The starting design was a 63-residue minibinder that laid two helices and their connecting loop against an ASCH domain-containing protein from Bordetella. All structures and binding effects described here were predicted by computation, and none was measured in a laboratory.

Target sequence: MFASASIQAIKAGKQRQTRRIVKPQPPPAATLWYCDPAHAERWIAATARPDDATPAQTVSKWLVCPYGKPGDLIDLAHESGQPFGRAILMGVRIQRLQAINEADAAAEGFAAASRLDEFLPETPPQAAFALAWCERYGARAWAANPWVWVLEFRLLNQNGH

Starting binder sequence: SKLEKASTIVVVMKANPDLFSEESLKYFLKKLEEMKEESDDEEAEEIEILIEEVEEIIEEAEQ

This is the structural model for those sequences.
Amino acid sequence: MFASASIQAIKAGKQRQTRRIVKPQPPPAATLWYCDPAHAERWIAATARPDDATPAQTVSKWLVCPYGKPGDLIDLAHESGQPFGRAILMGVRIQRLQAINEADAAAEGFAAASRLDEFLPETPPQAAFALAWCERYGARAWAANPWVWVLEFRLLNQNGH
Amino acid sequence: SKLEKASTIVVVMKANPDLFSEESLKYFLKKLEEMKEESDDEEAEEIEILIEEVEEIIEEAEQ
């Protein structure tokens, strides 16, 4: 589901990533995620190894990515449910929301974001993304720093190519 | 509102001060001071709280 502004960015080729909150969130001990090598849609949270001698310990149940796995064809729809296109899922990963870097913020459609704002006339891409996140999910949603699915996709033309 | 937008910006700045240059922080501080000058006493008190929070962010970045 996408808001109208995101649809415009996607159709213009300016947005090639989207972030969705992982549900349910893992226990606070989780510091990283592993993908099942046999089932690319399955993920499990774990603790970081404190040293090389200690194996990583899983801390969650296996979680199926609700958006699929790399190579899957996905339908793109407006928040109203109206479809506007199809895409190939190019990549899936899980990150902390605040781990977004400048290149990823650009891929979210904020690369040339001139967010003309009397308070912040030059807004860095990551900050622009964070402010948009708060507009969508509330003022505290950025500080919560949840784990998010990072979905990388490529919009298909109208004949499915 | 302008006050709600400014408050949201401060929340993001407090969570990730590294996203904002010192120049951007000081520009925002100047805009908050201008907004305070144009506000009634109640809004001015709320804006002053935001100003103090931004000043703390700037001071910590300089240390």
């Amino acid at each position: 589901m996408f808001a109208s502004a995101s649809i415009q960015a996607i159709k213009a080729g300016k947005q090639r990533q989207t972030r969705r909150i992982v549900k349910p969130q893992p226990p606070p001990a989780a510091t990283l995620w592993y993908c099942d090598p046999a089932h690319a849609e399955r993920w499990i949270a774990a603790t970081a190894r404190p040293d090389d001698a200690t194996p990583a310990q899983t801390v969650s149940k296996w979680l199926v990515c609700p958006y699929g796995k790399p190579g899957d064809l996905i339908d793109l729809a407006h928040e109203s449910g109206q479809p506007f296109g199809r895409a190939i899922l190019m990549g899936v990963r899980i990150q902390r929301l605040q781990a977004i870097n400048e290149a990823d913020a650009a891929a979210e459609g904020f690369a040339a974001a001139s967010r003309l704002d009397e308070f912040l006339p030059e807004t860095p891409p990551q900050a622009a993304f964070a402010l948009a996140w708060c507009e969508r999910y509330g003022a505290r949603a950025w500080a919560a720093n949840p784990w998010v699915w990072v979905l990388e996709f490529r919009l298909l033309n109208q004949n499915g190519h | 509102s302008k006050l709600e937008k400014a408050s949201t910006i401060v929340v993001v700045m407090k969570a990730n001060p590294d996203l904002f240059s010192e120049e951007s922080l000081k520009y925002f501080l100047k805009k908050l001071e201008e907004m305070k000058e144009e506000s009634d006493d109640e809004e001015a008190e709320e804006i002053e709280i935001l100003i103090e929070e931004v000043e703390e962010i700037i001071e910590e970045a300089e240390q």

The binder's first helix (K5, A6, I9) and second helix (Y27, F28, K31, M35) gathered around F119, in a target loop. Beside it, binder K2 and K5 formed salt bridges with target E118 and D117, respectively. In the binder's loop, N16 hydrogen-bonded to target Q98 and W142, while L19 and F20 rested on the target helix bearing A127.

## Round 1: K2L

K2L replaced the binder lysine paired with target E118. Predicted binding stayed about the same, so the starting design remained the running best. The leucine leaned on target F119, and this hydrophobic contact may have offset the lost salt bridge.

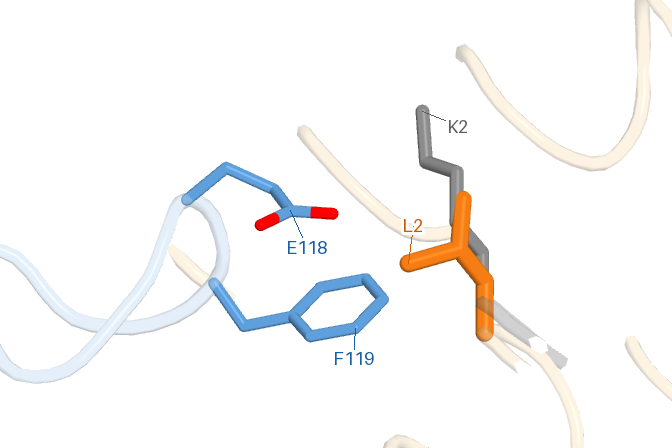
K2L beside target E118 and F119, with the old side chain gray, the new one orange and target residues blue. Dashes in these pictures mark polar contacts in a single prediction; some don't hold up in repeat predictions, and the text doesn't count them.

## Round 2: K2M and F28V

K2M removed the same bridge to target E118, while F28V shrank a ring lying against target F119. The pair was predicted to weaken binding and was dropped. The variant could not be placed reliably on the target, leaving no contacts to explain the result.

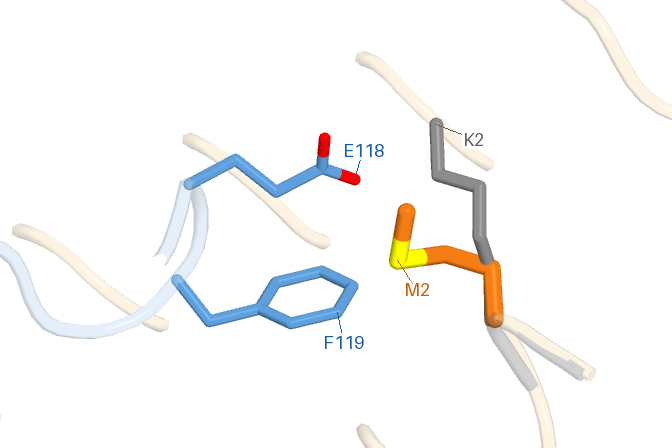
K2M near target E118 and F119, with the variant laid onto the earlier design's pose.

## Round 3: F28Y

F28Y added a hydroxyl to that same binder ring beside target F119. This alone was predicted to weaken binding greatly, and it was rejected. Again the binder's placement was uncertain. Possibly the hydroxyl lacked room or a hydrogen-bond partner in these nonpolar surroundings.

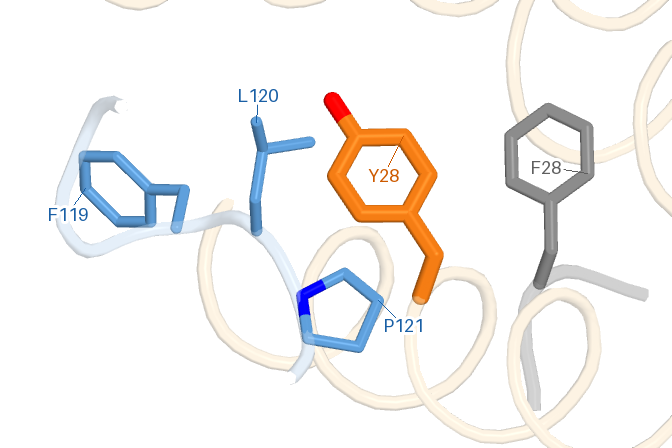
F28Y with target F119, L120 and P121.

## Round 4: K5E and F28I

K5E reversed the charge of a lysine touching target D117 and F119, and F28I replaced the ring against F119. Together they were predicted to weaken binding, so neither was kept. Binder E5 only grazed F119, whereas I28 maintained contact. Repulsion from D117 and lost aromatic packing were both plausible causes.

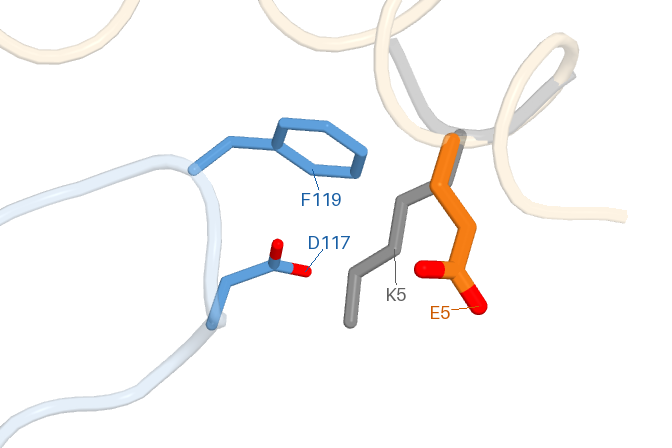
K5E near target D117 and F119, with the old binder laid onto the new pose.

## Round 5: K31R and M35V

K31R altered a second-helix lysine resting on target E118 and F119, while M35V shortened another neighbor of F119. The prediction hardly moved, and the running best stood. Binder R31 gained a salt bridge to E118, and V35 still reached F119. Competition from water may have limited the bridge's value.

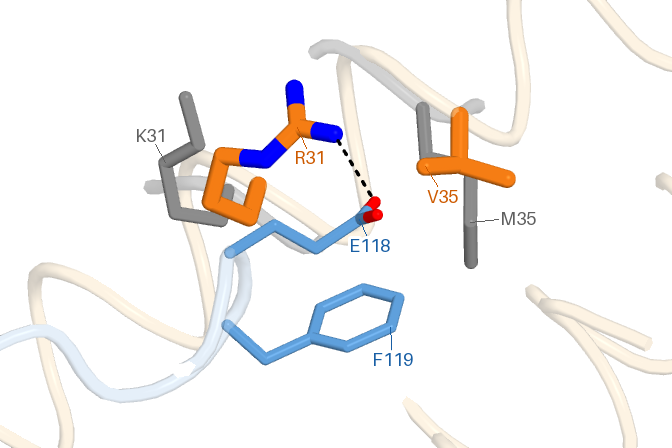
K31R and M35V beside target E118 and F119.

## Round 6: V11T

V11T swapped a methyl for a hydroxyl on a first-helix residue that just brushed target A139. It was predicted to strengthen binding and gave the new running best. T11 settled against A139, and elsewhere binder V12 met target A130, binder S24 met target P121, and binder Y27 hydrogen-bonded to target R115. Some contacts also disappeared, suggesting a subtle adjustment across the interface.

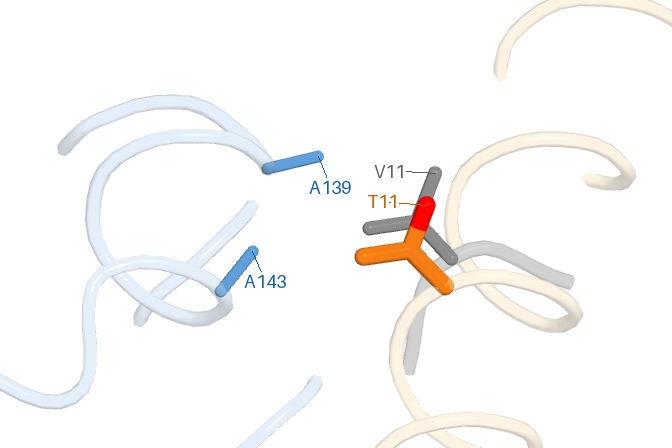
V11T with target A139 and A143.

## Round 7: L19H and M35F

L19H changed the loop leucine on target Q126 and A127, and M35F replaced the methionine on target F119. Binding was predicted to weaken, and both were discarded. Binder H19 kept only Q126, while F35 scarcely reached F119. The more polar histidine or the rigid phenylalanine could each have fitted less well.

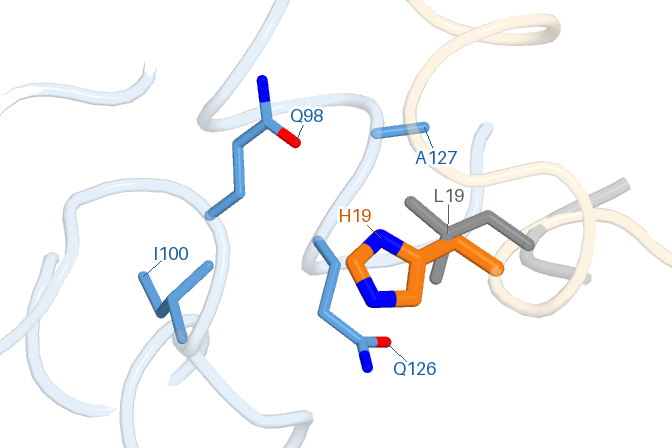
L19H among target Q98, I100, Q126 and A127.

## Round 8: I9L

I9L moved the branch point of a first-helix side chain touching target F119 and L131. With predicted binding essentially unchanged, I9 stayed. The leucine held F119 and traded L131 for target L120, apparently an even exchange of hydrophobic contact.

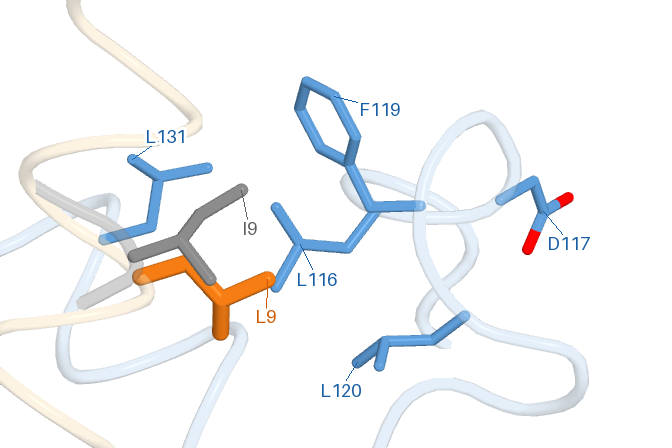
I9L among target L116, D117, F119, L120 and L131.

## Round 9: K5L and K31A

K5L removed a binder lysine lying along target D117 and F119, and K31A removed another on F119. The combination was predicted to weaken binding and was set aside. Both new residues touched F119, and L5 also reached target L116, but binder Y27 lost its hydrogen bond to target R115. Losing positive charge near the acidic target loop may have contributed.

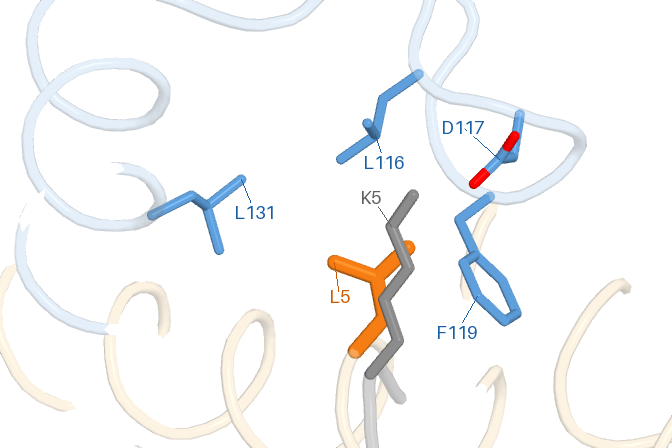
K5L with target L116, D117, F119 and L131.

## Round 10: I9H and M35R

I9H put a polar ring where isoleucine had met target F119 and L131, and M35R put a charge where methionine had met F119. These edits were predicted to weaken binding sharply and were not retained. The binder shifted, with H9 hydrogen-bonding to target D117 and R35 pairing with target E118. These polar links probably could not repay the disturbed hydrophobic packing, though neither edit was tested alone.

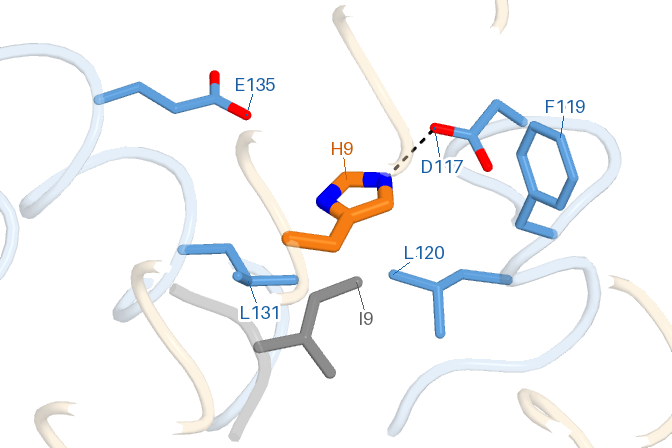
I9H among target D117, F119, L120, L131 and E135.

## Round 11: K2R and S24T

K2R lengthened the basic side chain paired with target E118, while S24T added a methyl to a second-helix serine on target P121. Predicted binding strengthened, and both joined V11T in the running best. Binder R2 kept the salt bridge and also lay against target F119, whereas T24 only skimmed target L120, P121 and E122. The contacts did not reveal which edit mattered.

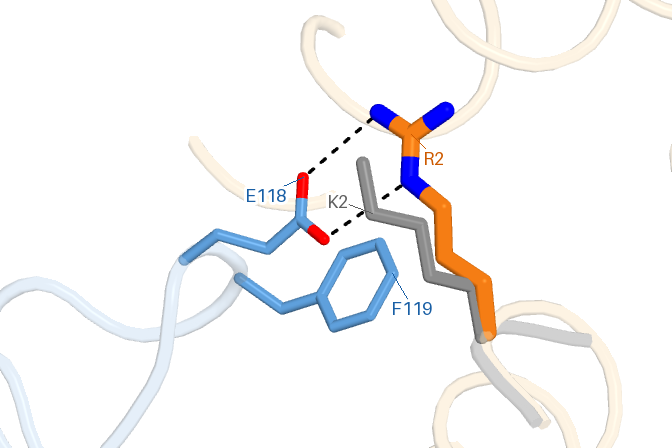
K2R beside target E118 and F119.

## Round 12: Y27M and M35V

Y27M removed a binder ring spanning target F119 and P121, and M35V again shortened the methionine on F119. The pair was predicted to weaken binding substantially and was dropped. M27 made only glancing contact with P121, while V35 still met F119. Because M35V had been tolerated alongside K31R, the missing tyrosine was the likelier cause, though it was not isolated.

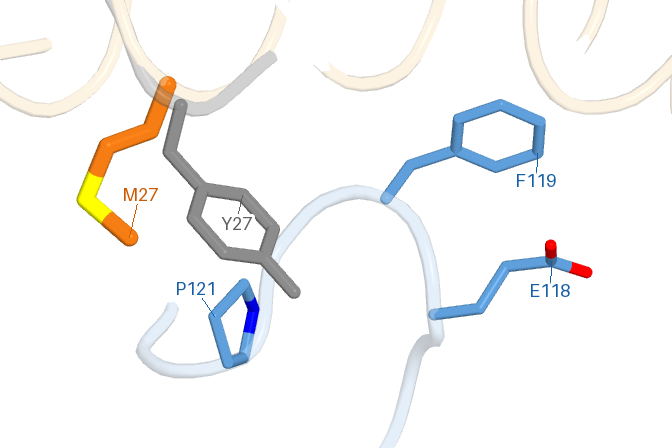
Y27M with target E118, F119 and P121.

## Round 13: T8N and L19W

T8N changed a first-helix threonine on target C134, and L19W enlarged the loop leucine on target Q126 and A127. They were predicted to strengthen binding, and both entered the running best. Binder N8 stayed on C134. W19 kept the leucine's partners and extended to target I100 and W142, while binder N16 gained a hydrogen bond to target Q98. The broad indole plausibly covered more nonpolar surface, although T8N may also have helped.

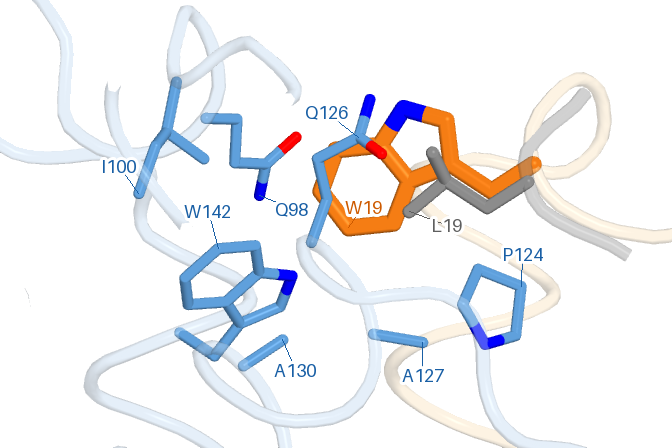
L19W among target residues including I100, Q126, A127 and W142.

## Round 14: R2K

R2K restored lysine where arginine had bridged to target E118 and touched target F119. It made no appreciable difference to predicted binding, so R2 remained. Lysine made the same contacts, implying that either basic residue served. This hinted that S24T had mattered in round 11, although the surrounding design had since changed.

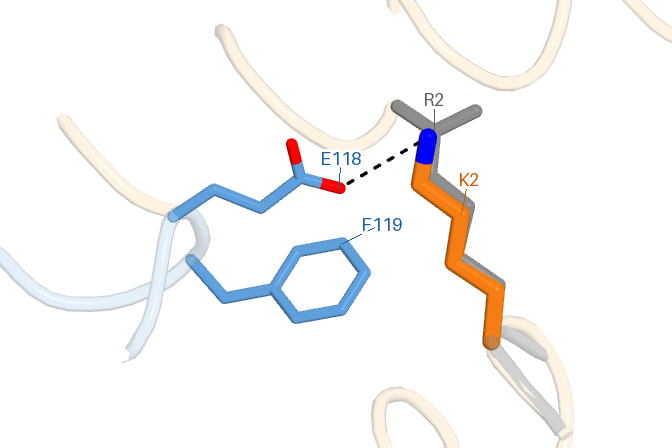
R2K beside target E118 and F119.

## Round 15: W19N and F28L

W19N removed the indole covering target I100, Q126, A127 and W142, and F28L removed the ring on target F119 and L120. Binding was predicted to weaken markedly, so both binder aromatics stayed. N19 had only faint contact with target P124 and Q126, and L28 kept F119 but lost L120. Reduced hydrophobic coverage at either site could have accounted for the loss.

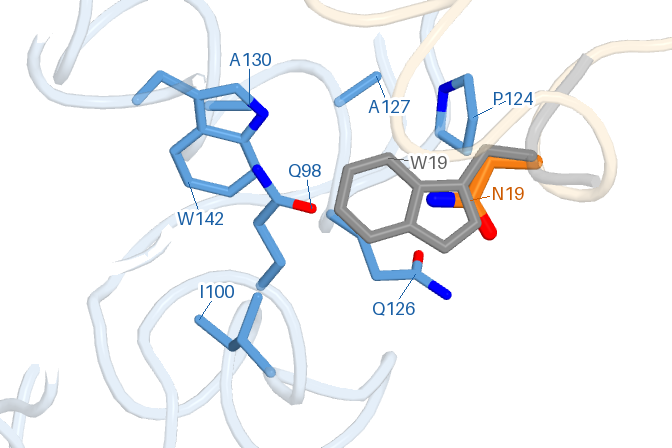
W19N among target residues including I100, P124, Q126, A127 and W142.

## Round 16: N16L and Y27L

N16L replaced the loop asparagine hydrogen-bonded to target Q98 and W142. Y27L replaced the tyrosine that bonded to target R115 and lay across target F119, L120 and P121. The edits were predicted to weaken binding greatly and were rejected. Binder L16 still touched Q98 and W142, but its side chain could not hydrogen-bond, and L27 found no lasting partner. Either loss might have been responsible.

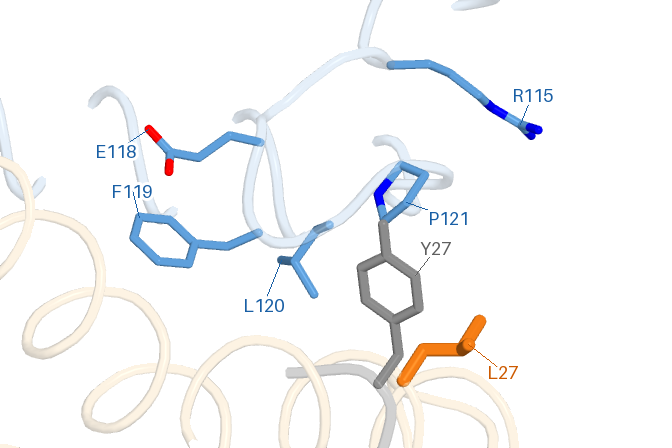
Y27L with target R115, E118, F119, L120 and P121.

## The final design and what the target favors

The overall best design came from round 13 and carried K2R, T8N, V11T, L19W and S24T. Together these edits were predicted to strengthen binding greatly over the start, and the interface was modelled with confidence.

Final binder sequence: SRLEKASNIVTVMKANPDWFSEETLKYFLKKLEEMKEESDDEEAEEIEILIEEVEEIIEEAEQ

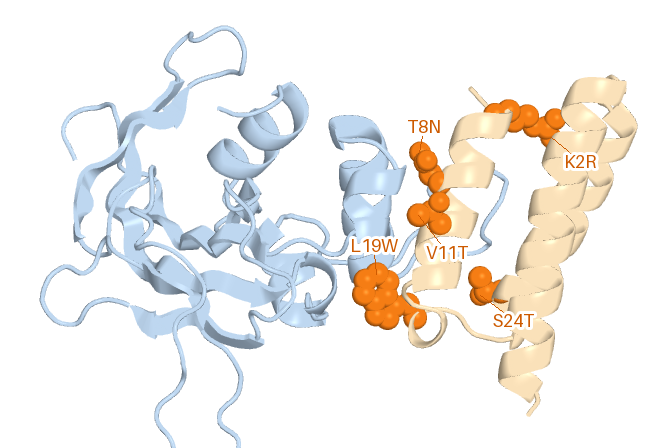
The final complex, with the target pale blue, the binder pale orange and side chains that differ from the start as orange spheres.

The predictions favored a hydrophobic cradle around target F119, L120 and P121, with isoleucine or leucine at binder position 9, tyrosine at 27, phenylalanine at 28, and methionine or perhaps valine at 35. Near target W142, they favored a hydrogen-bonding asparagine at binder position 16 and a broad tryptophan at 19. Threonine at 11 helped on its own, whereas N8, W19 and T24 arrived in paired edits. Basic residues at binder positions 5 and 31 appeared to suit target D117 and E118, while position 2 accepted lysine, arginine or leucine.

The predictions disfavored tyrosine at binder position 28, along with combinations that made 27 or 28 aliphatic, put histidine at 9, put leucine at 16, placed a smaller polar residue at 19, or removed the positive charge at 5.